Biochemist: The target is an XRE-family HTH domain transcriptional regulator from Amycolatopsis: MHEATPELGAALRAARKNAHWGVRELARRVGVHPAVISSWELGHRTPKPLDVAGILGALGVVGEQRQWILRMALTADLDRSLPGG

The starting antibody Fv, with heavy (HC) and light (LC) chains each numbered sequentially, is: VH: DVQLQESGPSLVKPSQTLSLTCSVTGDSSNILGWSWIRKFPGNRLEYMGYVYTDGKTNYNPSLKSRISITRDTSKNQYYLDLNSVTTEDTATYYCANFFLSYWGQGTLVTVSA VL: DIVLTQSPATLSVTPGNSVSLSCRASQSVSLFLHWYQQKSHESPRLLIKYASERASGIPSRFRGRGRGTRFRLSINSVETEDFGMYFCQQSRRTPWTFGGGTKLEIK

Structural biologist: All structures and effects on binding here come from a model, not from an assay.

Biochemist: What does HC D54T, in CDR-H2, do?

Structural biologist: It gives a large predicted gain and becomes the incumbent. HC Asp54 forms a salt bridge with target Arg13, whereas threonine packs against Arg13 and Ala14. HC Tyr50 and Tyr52 also gain hydrogen bonds to target Glu7. Close packing may suit this helix better than an exposed ion pair.

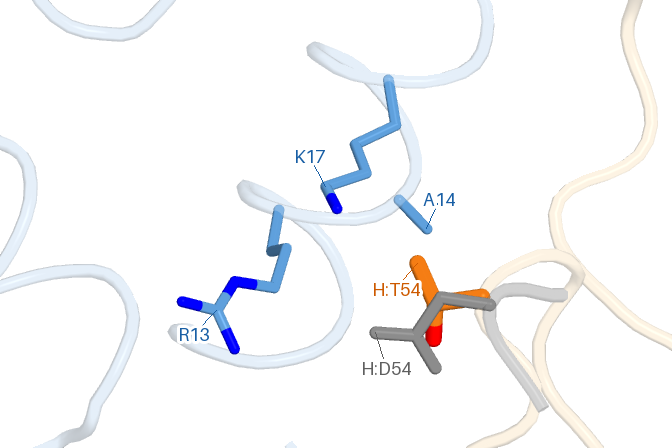
HC D54T beside target Arg13, Ala14 and Lys17, with the old side chain gray, the new one orange and target residues blue. Here and below, any dashes link polar atoms that lie close in one sampled model; some don't hold up in repeat predictions, and the text doesn't count them.

Biochemist: And LC F32Y, in CDR-L1?

Structural biologist: That candidate is expected to be a much weaker binder. The phenylalanine lies against target Trp68, Arg71, Met72 and Thr75, and tyrosine keeps only Thr75. The added hydroxyl probably fits poorly against this largely nonpolar patch.

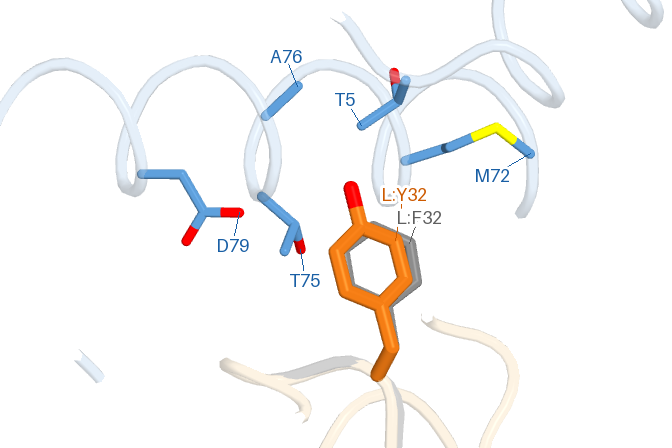
LC F32Y near target Thr5, Met72, Thr75, Ala76 and Asp79, with the old binder overlaid on the new pose.

Biochemist: What about HC L32F, in CDR-H1?

Structural biologist: A large predicted loss. Leucine nestles among target Ala14, Ala15, Gln65 and Ile69, bridging two helices. The ring trades those alanines for Ala11 and Trp68, and neighbouring backbone hydrogen bonds rearrange. I infer that the site is sensitive to shape.

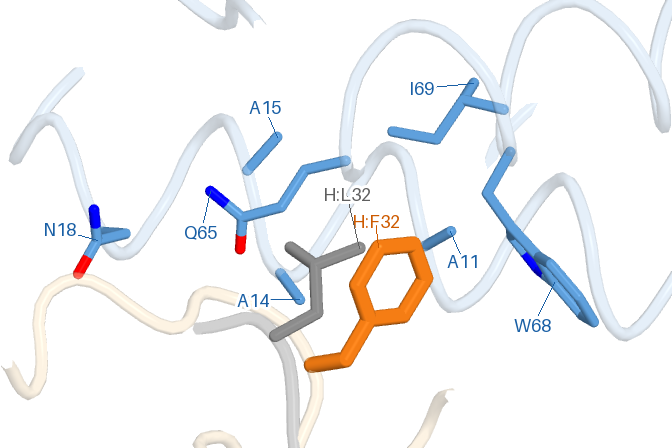
HC L32F among target Ala11, Ala14, Ala15, Asn18, Gln65, Trp68 and Ile69.

Biochemist: How does HC S29T with LC Y50N/T94E fare?

Structural biologist: It is expected to be a far weaker binder. In CDR-L2, LC Tyr50 covers target Gln67, Trp68 and Arg71, while asparagine reaches only Arg71. In CDR-L3, LC Glu94 puts a negative charge near target Glu7. HC position 29 just grazes target Asn18 either way. Lost packing and repulsion are both plausible causes, but they can't be separated here.

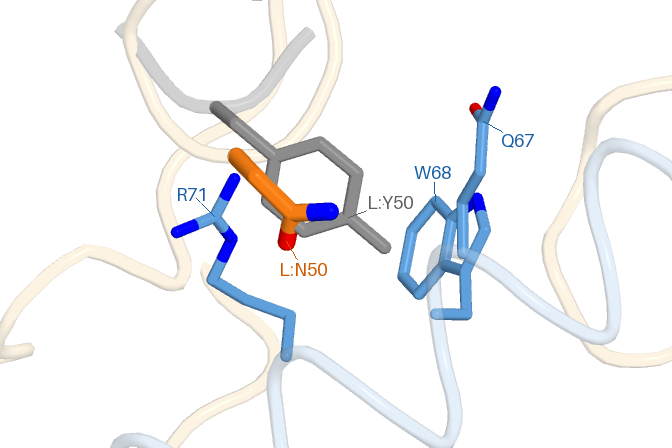
LC Y50N beside target Gln67, Trp68 and Arg71.

Biochemist: And HC L32A?

Structural biologist: The predicted loss is large. The model cannot place this candidate reliably, so I can't describe its contacts. A methyl group presumably leaves empty much of the space leucine fills between the helices.

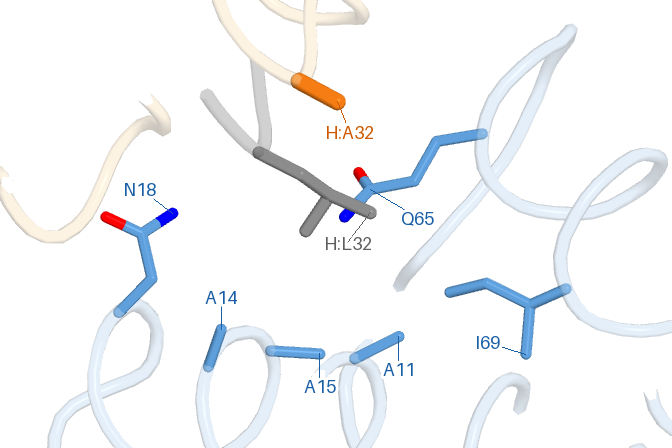
HC L32A with target Ala11, Ala14, Ala15, Asn18, Gln65 and Ile69.

Biochemist: What happens with HC F98W, in CDR-H3?

Structural biologist: It is expected to be a stronger binder, and it joins HC D54T in the incumbent. Phenylalanine packs only on target Trp68. Tryptophan extends to Ile69 and Met72 and hydrogen-bonds to Gln65. The indole seems well suited, offering both a broad nonpolar face and an NH donor.

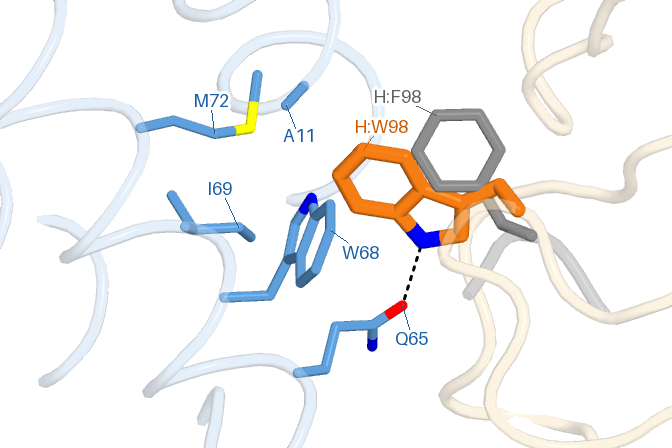
HC F98W among target Ala11, Gln65, Trp68, Ile69 and Met72.

Biochemist: What about LC R92K, in CDR-L3?

Structural biologist: That is a predicted loss. Both side chains rest on target Thr75 and form a salt bridge with Asp79, so the contacts don't explain it. Arginine's flat guanidinium may engage the carboxylate better.

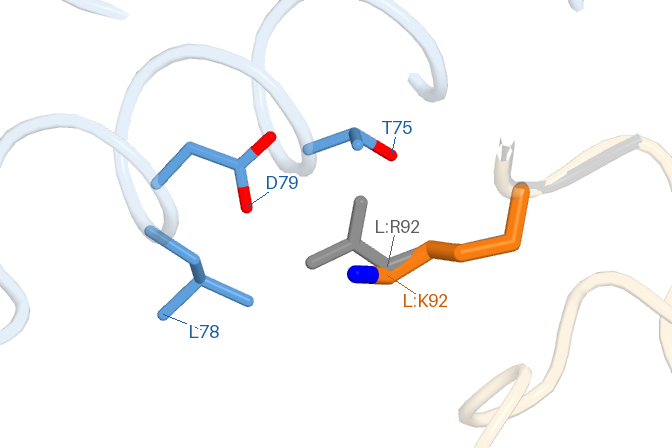
LC R92K beside target Thr75, Leu78 and Asp79.

Biochemist: And next door, LC R93H?

Structural biologist: The candidate is expected to be a weaker binder. Arginine only brushes target Glu3 and Asp79, and histidine makes no lasting contact. Histidine is mostly neutral, so it may give up a longer-range attraction to those acids.

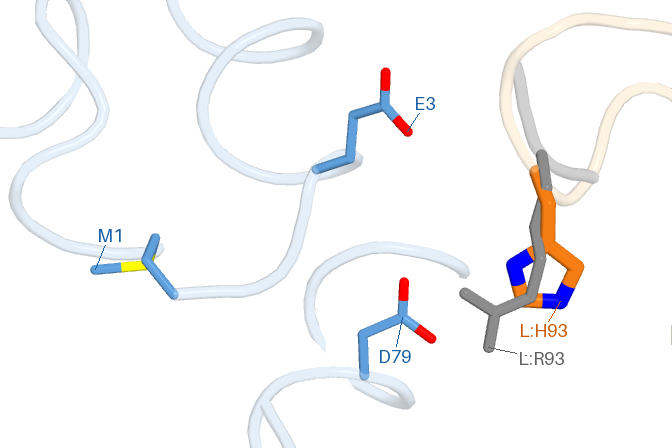
LC R93H near target Met1, Glu3 and Asp79.

Biochemist: What does HC Y52L do in CDR-H2?

Structural biologist: Predicted binding is about the same, and the incumbent stays. Tyrosine spans target Ala10, Ala11 and Ala14, while leucine touches only Ala10. HC Leu32 picks up target Ala11, and HC Trp98 picks up Glu7 and Ala10 while losing its bond to Gln65. The neighbours may be compensating.

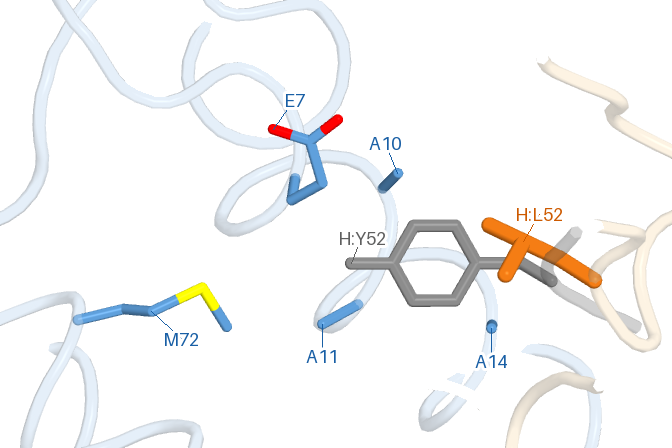
HC Y52L with target Glu7, Ala10, Ala11, Ala14 and Met72.

Biochemist: And HC N58R, further along that loop?

Structural biologist: It brings a predicted loss. Asparagine packs on target Glu7 and hydrogen-bonds to it, and arginine replaces this with a salt bridge. An ion pair needn't repay the cost of desolvating and ordering a long side chain, which may be the trouble here.

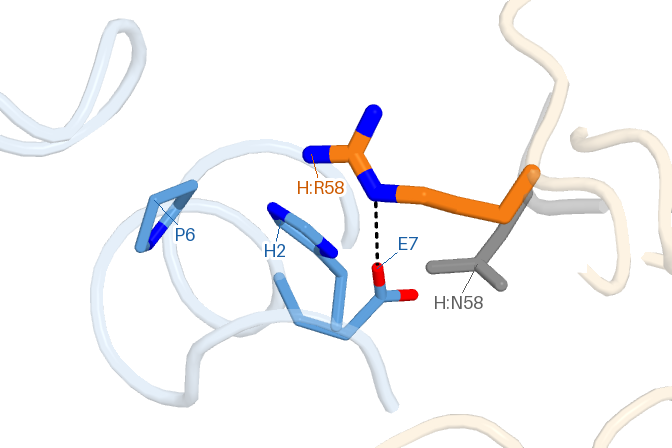
HC N58R near target His2, Pro6 and Glu7.

Biochemist: How about HC N30L/W98F with LC R93V?

Structural biologist: Together they give a large predicted loss. HC Phe98 merely skims target Glu7, giving up tryptophan's hold on Gln65, Trp68, Ile69 and Met72. In CDR-H1, HC position 30 loses its backbone hydrogen bond to target Gln65. LC Val93 packs on target His2 but lacks arginine's charge. The earlier comparison at HC 98 makes that reversal a likely contributor, though the others may matter too.

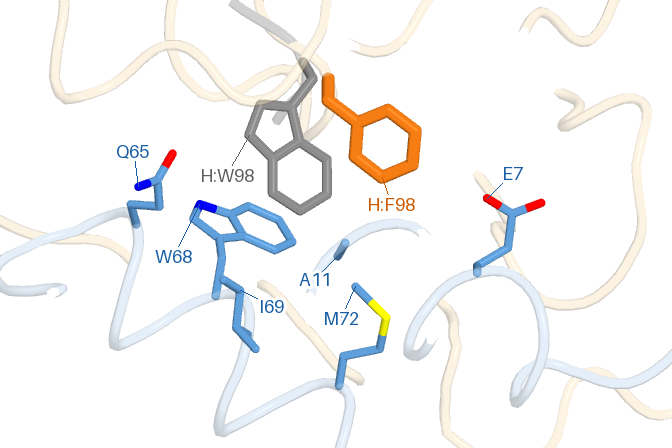
HC W98F among target Glu7, Ala11, Gln65, Trp68, Ile69 and Met72.

Biochemist: And HC L32V/T53E with LC L31I?

Structural biologist: This one is expected to be a much weaker binder. HC Val32 keeps most of leucine's contacts but not target Asn18. In CDR-H2, HC Glu53 packs on Asn18 where threonine hydrogen-bonds to it. In CDR-L1, LC Ile31 settles against target Arg71, which leucine hardly reaches. HC Trp98 also loses target Gln65 and Ile69. No single mutation can be blamed.

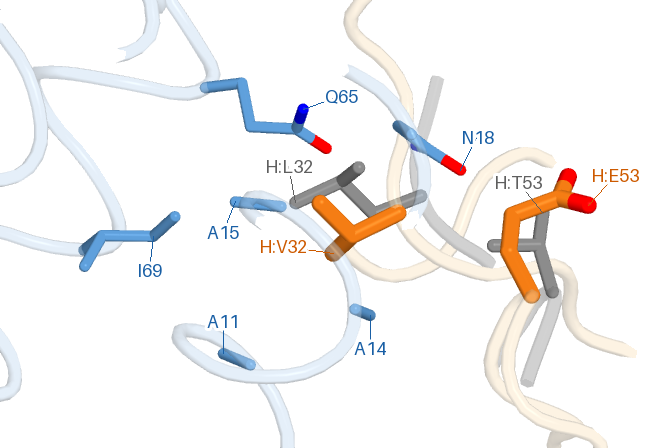
HC L32V and T53E with target Ala11, Ala14, Ala15, Asn18, Gln65 and Ile69.

Biochemist: What about HC L32Q?

Structural biologist: The model predicts a large loss. Glutamine still packs on target Ala14, Ala15 and Gln65 and hydrogen-bonds to Gln65, but lets go of Asn18, while HC Trp98 loses target Ile69. Taken with phenylalanine and alanine, this suggests the site needs both leucine's shape and its nonpolar character.

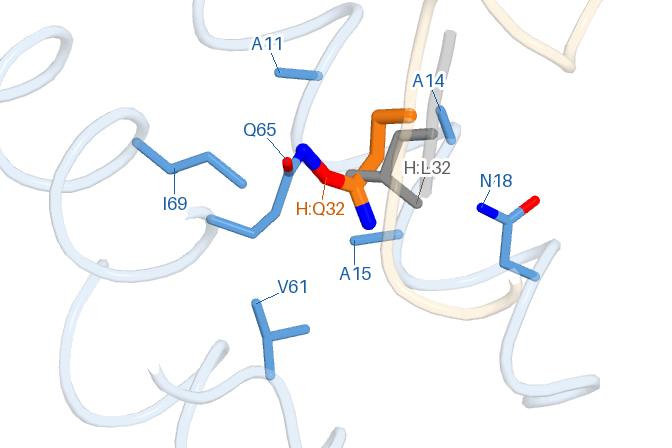
HC L32Q among target Ala11, Ala14, Ala15, Asn18, Val61, Gln65 and Ile69.

Biochemist: And LC R92H?

Structural biologist: It is expected to be a far weaker binder. Histidine loses both the packing on target Thr75 and the salt bridge to Asp79, and only grazes Glu3. Lysine keeps both and costs less, so reach and positive charge appear to matter.

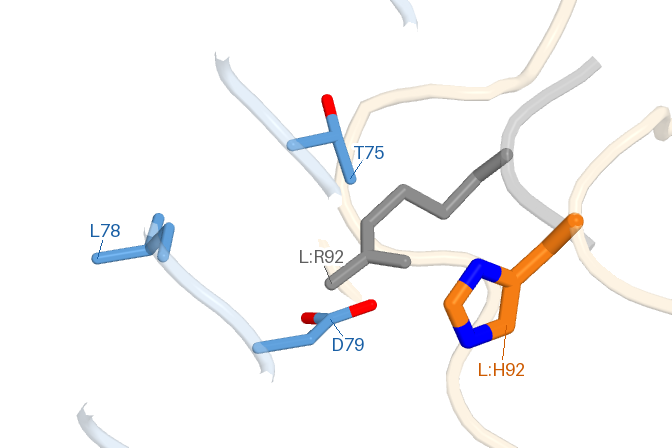
LC R92H beside target Thr75, Leu78 and Asp79.

Biochemist: What comes of HC Y50H/T53I/S101H?

Structural biologist: A predicted gain, and the candidate becomes the incumbent. In CDR-H2, HC His50 keeps tyrosine's hydrogen bond to target Glu7, and HC Ile53 swaps a hydrogen bond to target Asn18 for packing on Ala14 and Asn18. In CDR-H3, HC His101 packs on target Glu64 where serine hydrogen-bonds to it. HC Tyr52 also regains a bond to target Glu7. Broader packing may help, but the credit belongs to the set.

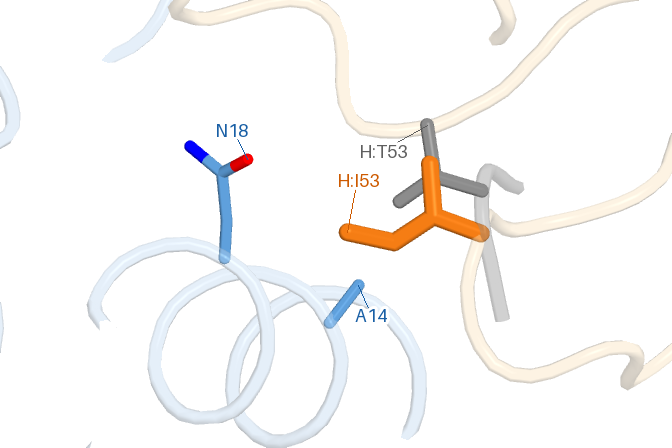
HC T53I beside target Ala14 and Asn18.

Biochemist: Which design is best overall?

Structural biologist: That one, carrying HC Y50H/T53I/D54T/F98W/S101H and the original LC. Its interface is confidently modelled, and it is expected to be a much stronger binder than the start: VH: DVQLQESGPSLVKPSQTLSLTCSVTGDSSNILGWSWIRKFPGNRLEYMGHVYITGKTNYNPSLKSRISITRDTSKNQYYLDLNSVTTEDTATYYCANWFLHYWGQGTLVTVSA VL: DIVLTQSPATLSVTPGNSVSLSCRASQSVSLFLHWYQQKSHESPRLLIKYASERASGIPSRFRGRGRGTRFRLSINSVETEDFGMYFCQQSRRTPWTFGGGTKLEIK

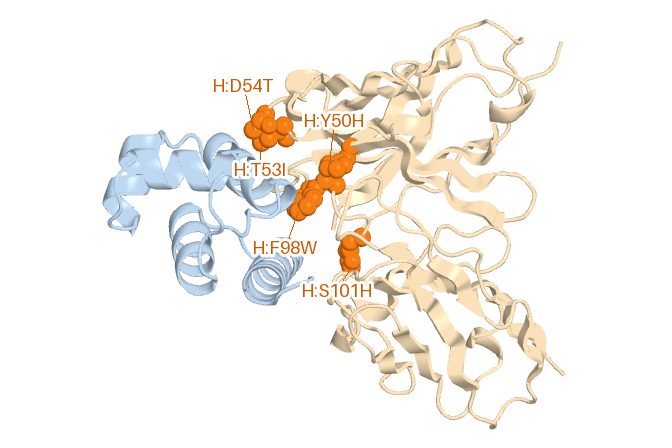
The whole final complex, with the target pale blue, the binder pale orange and side chains that differ from the start as orange spheres.

Biochemist: So what does this target want from a binder?

Structural biologist: The predictions favor well-fitted packing across two helices. That means leucine at HC 32, against target Ala14, Ala15, Asn18 and Gln65, and tryptophan at HC 98, against Trp68, Ile69 and Met72. They favor threonine over aspartate at HC 54, phenylalanine over tyrosine at LC 32, and arginine at LC 92 for target Asp79. With less certainty, they support tyrosine at LC 50, isoleucine at HC 53 and neutral hydrogen-bond donors around target Glu7. HC 52 tolerates leucine.

They argue against resizing HC Leu32 or making it polar, removing the positive charge at LC 92 or 93, and probably placing an acid near target Glu7. Nor is a salt bridge automatically a benefit: at HC 54 and 58, the uncharged residue is predicted to do better.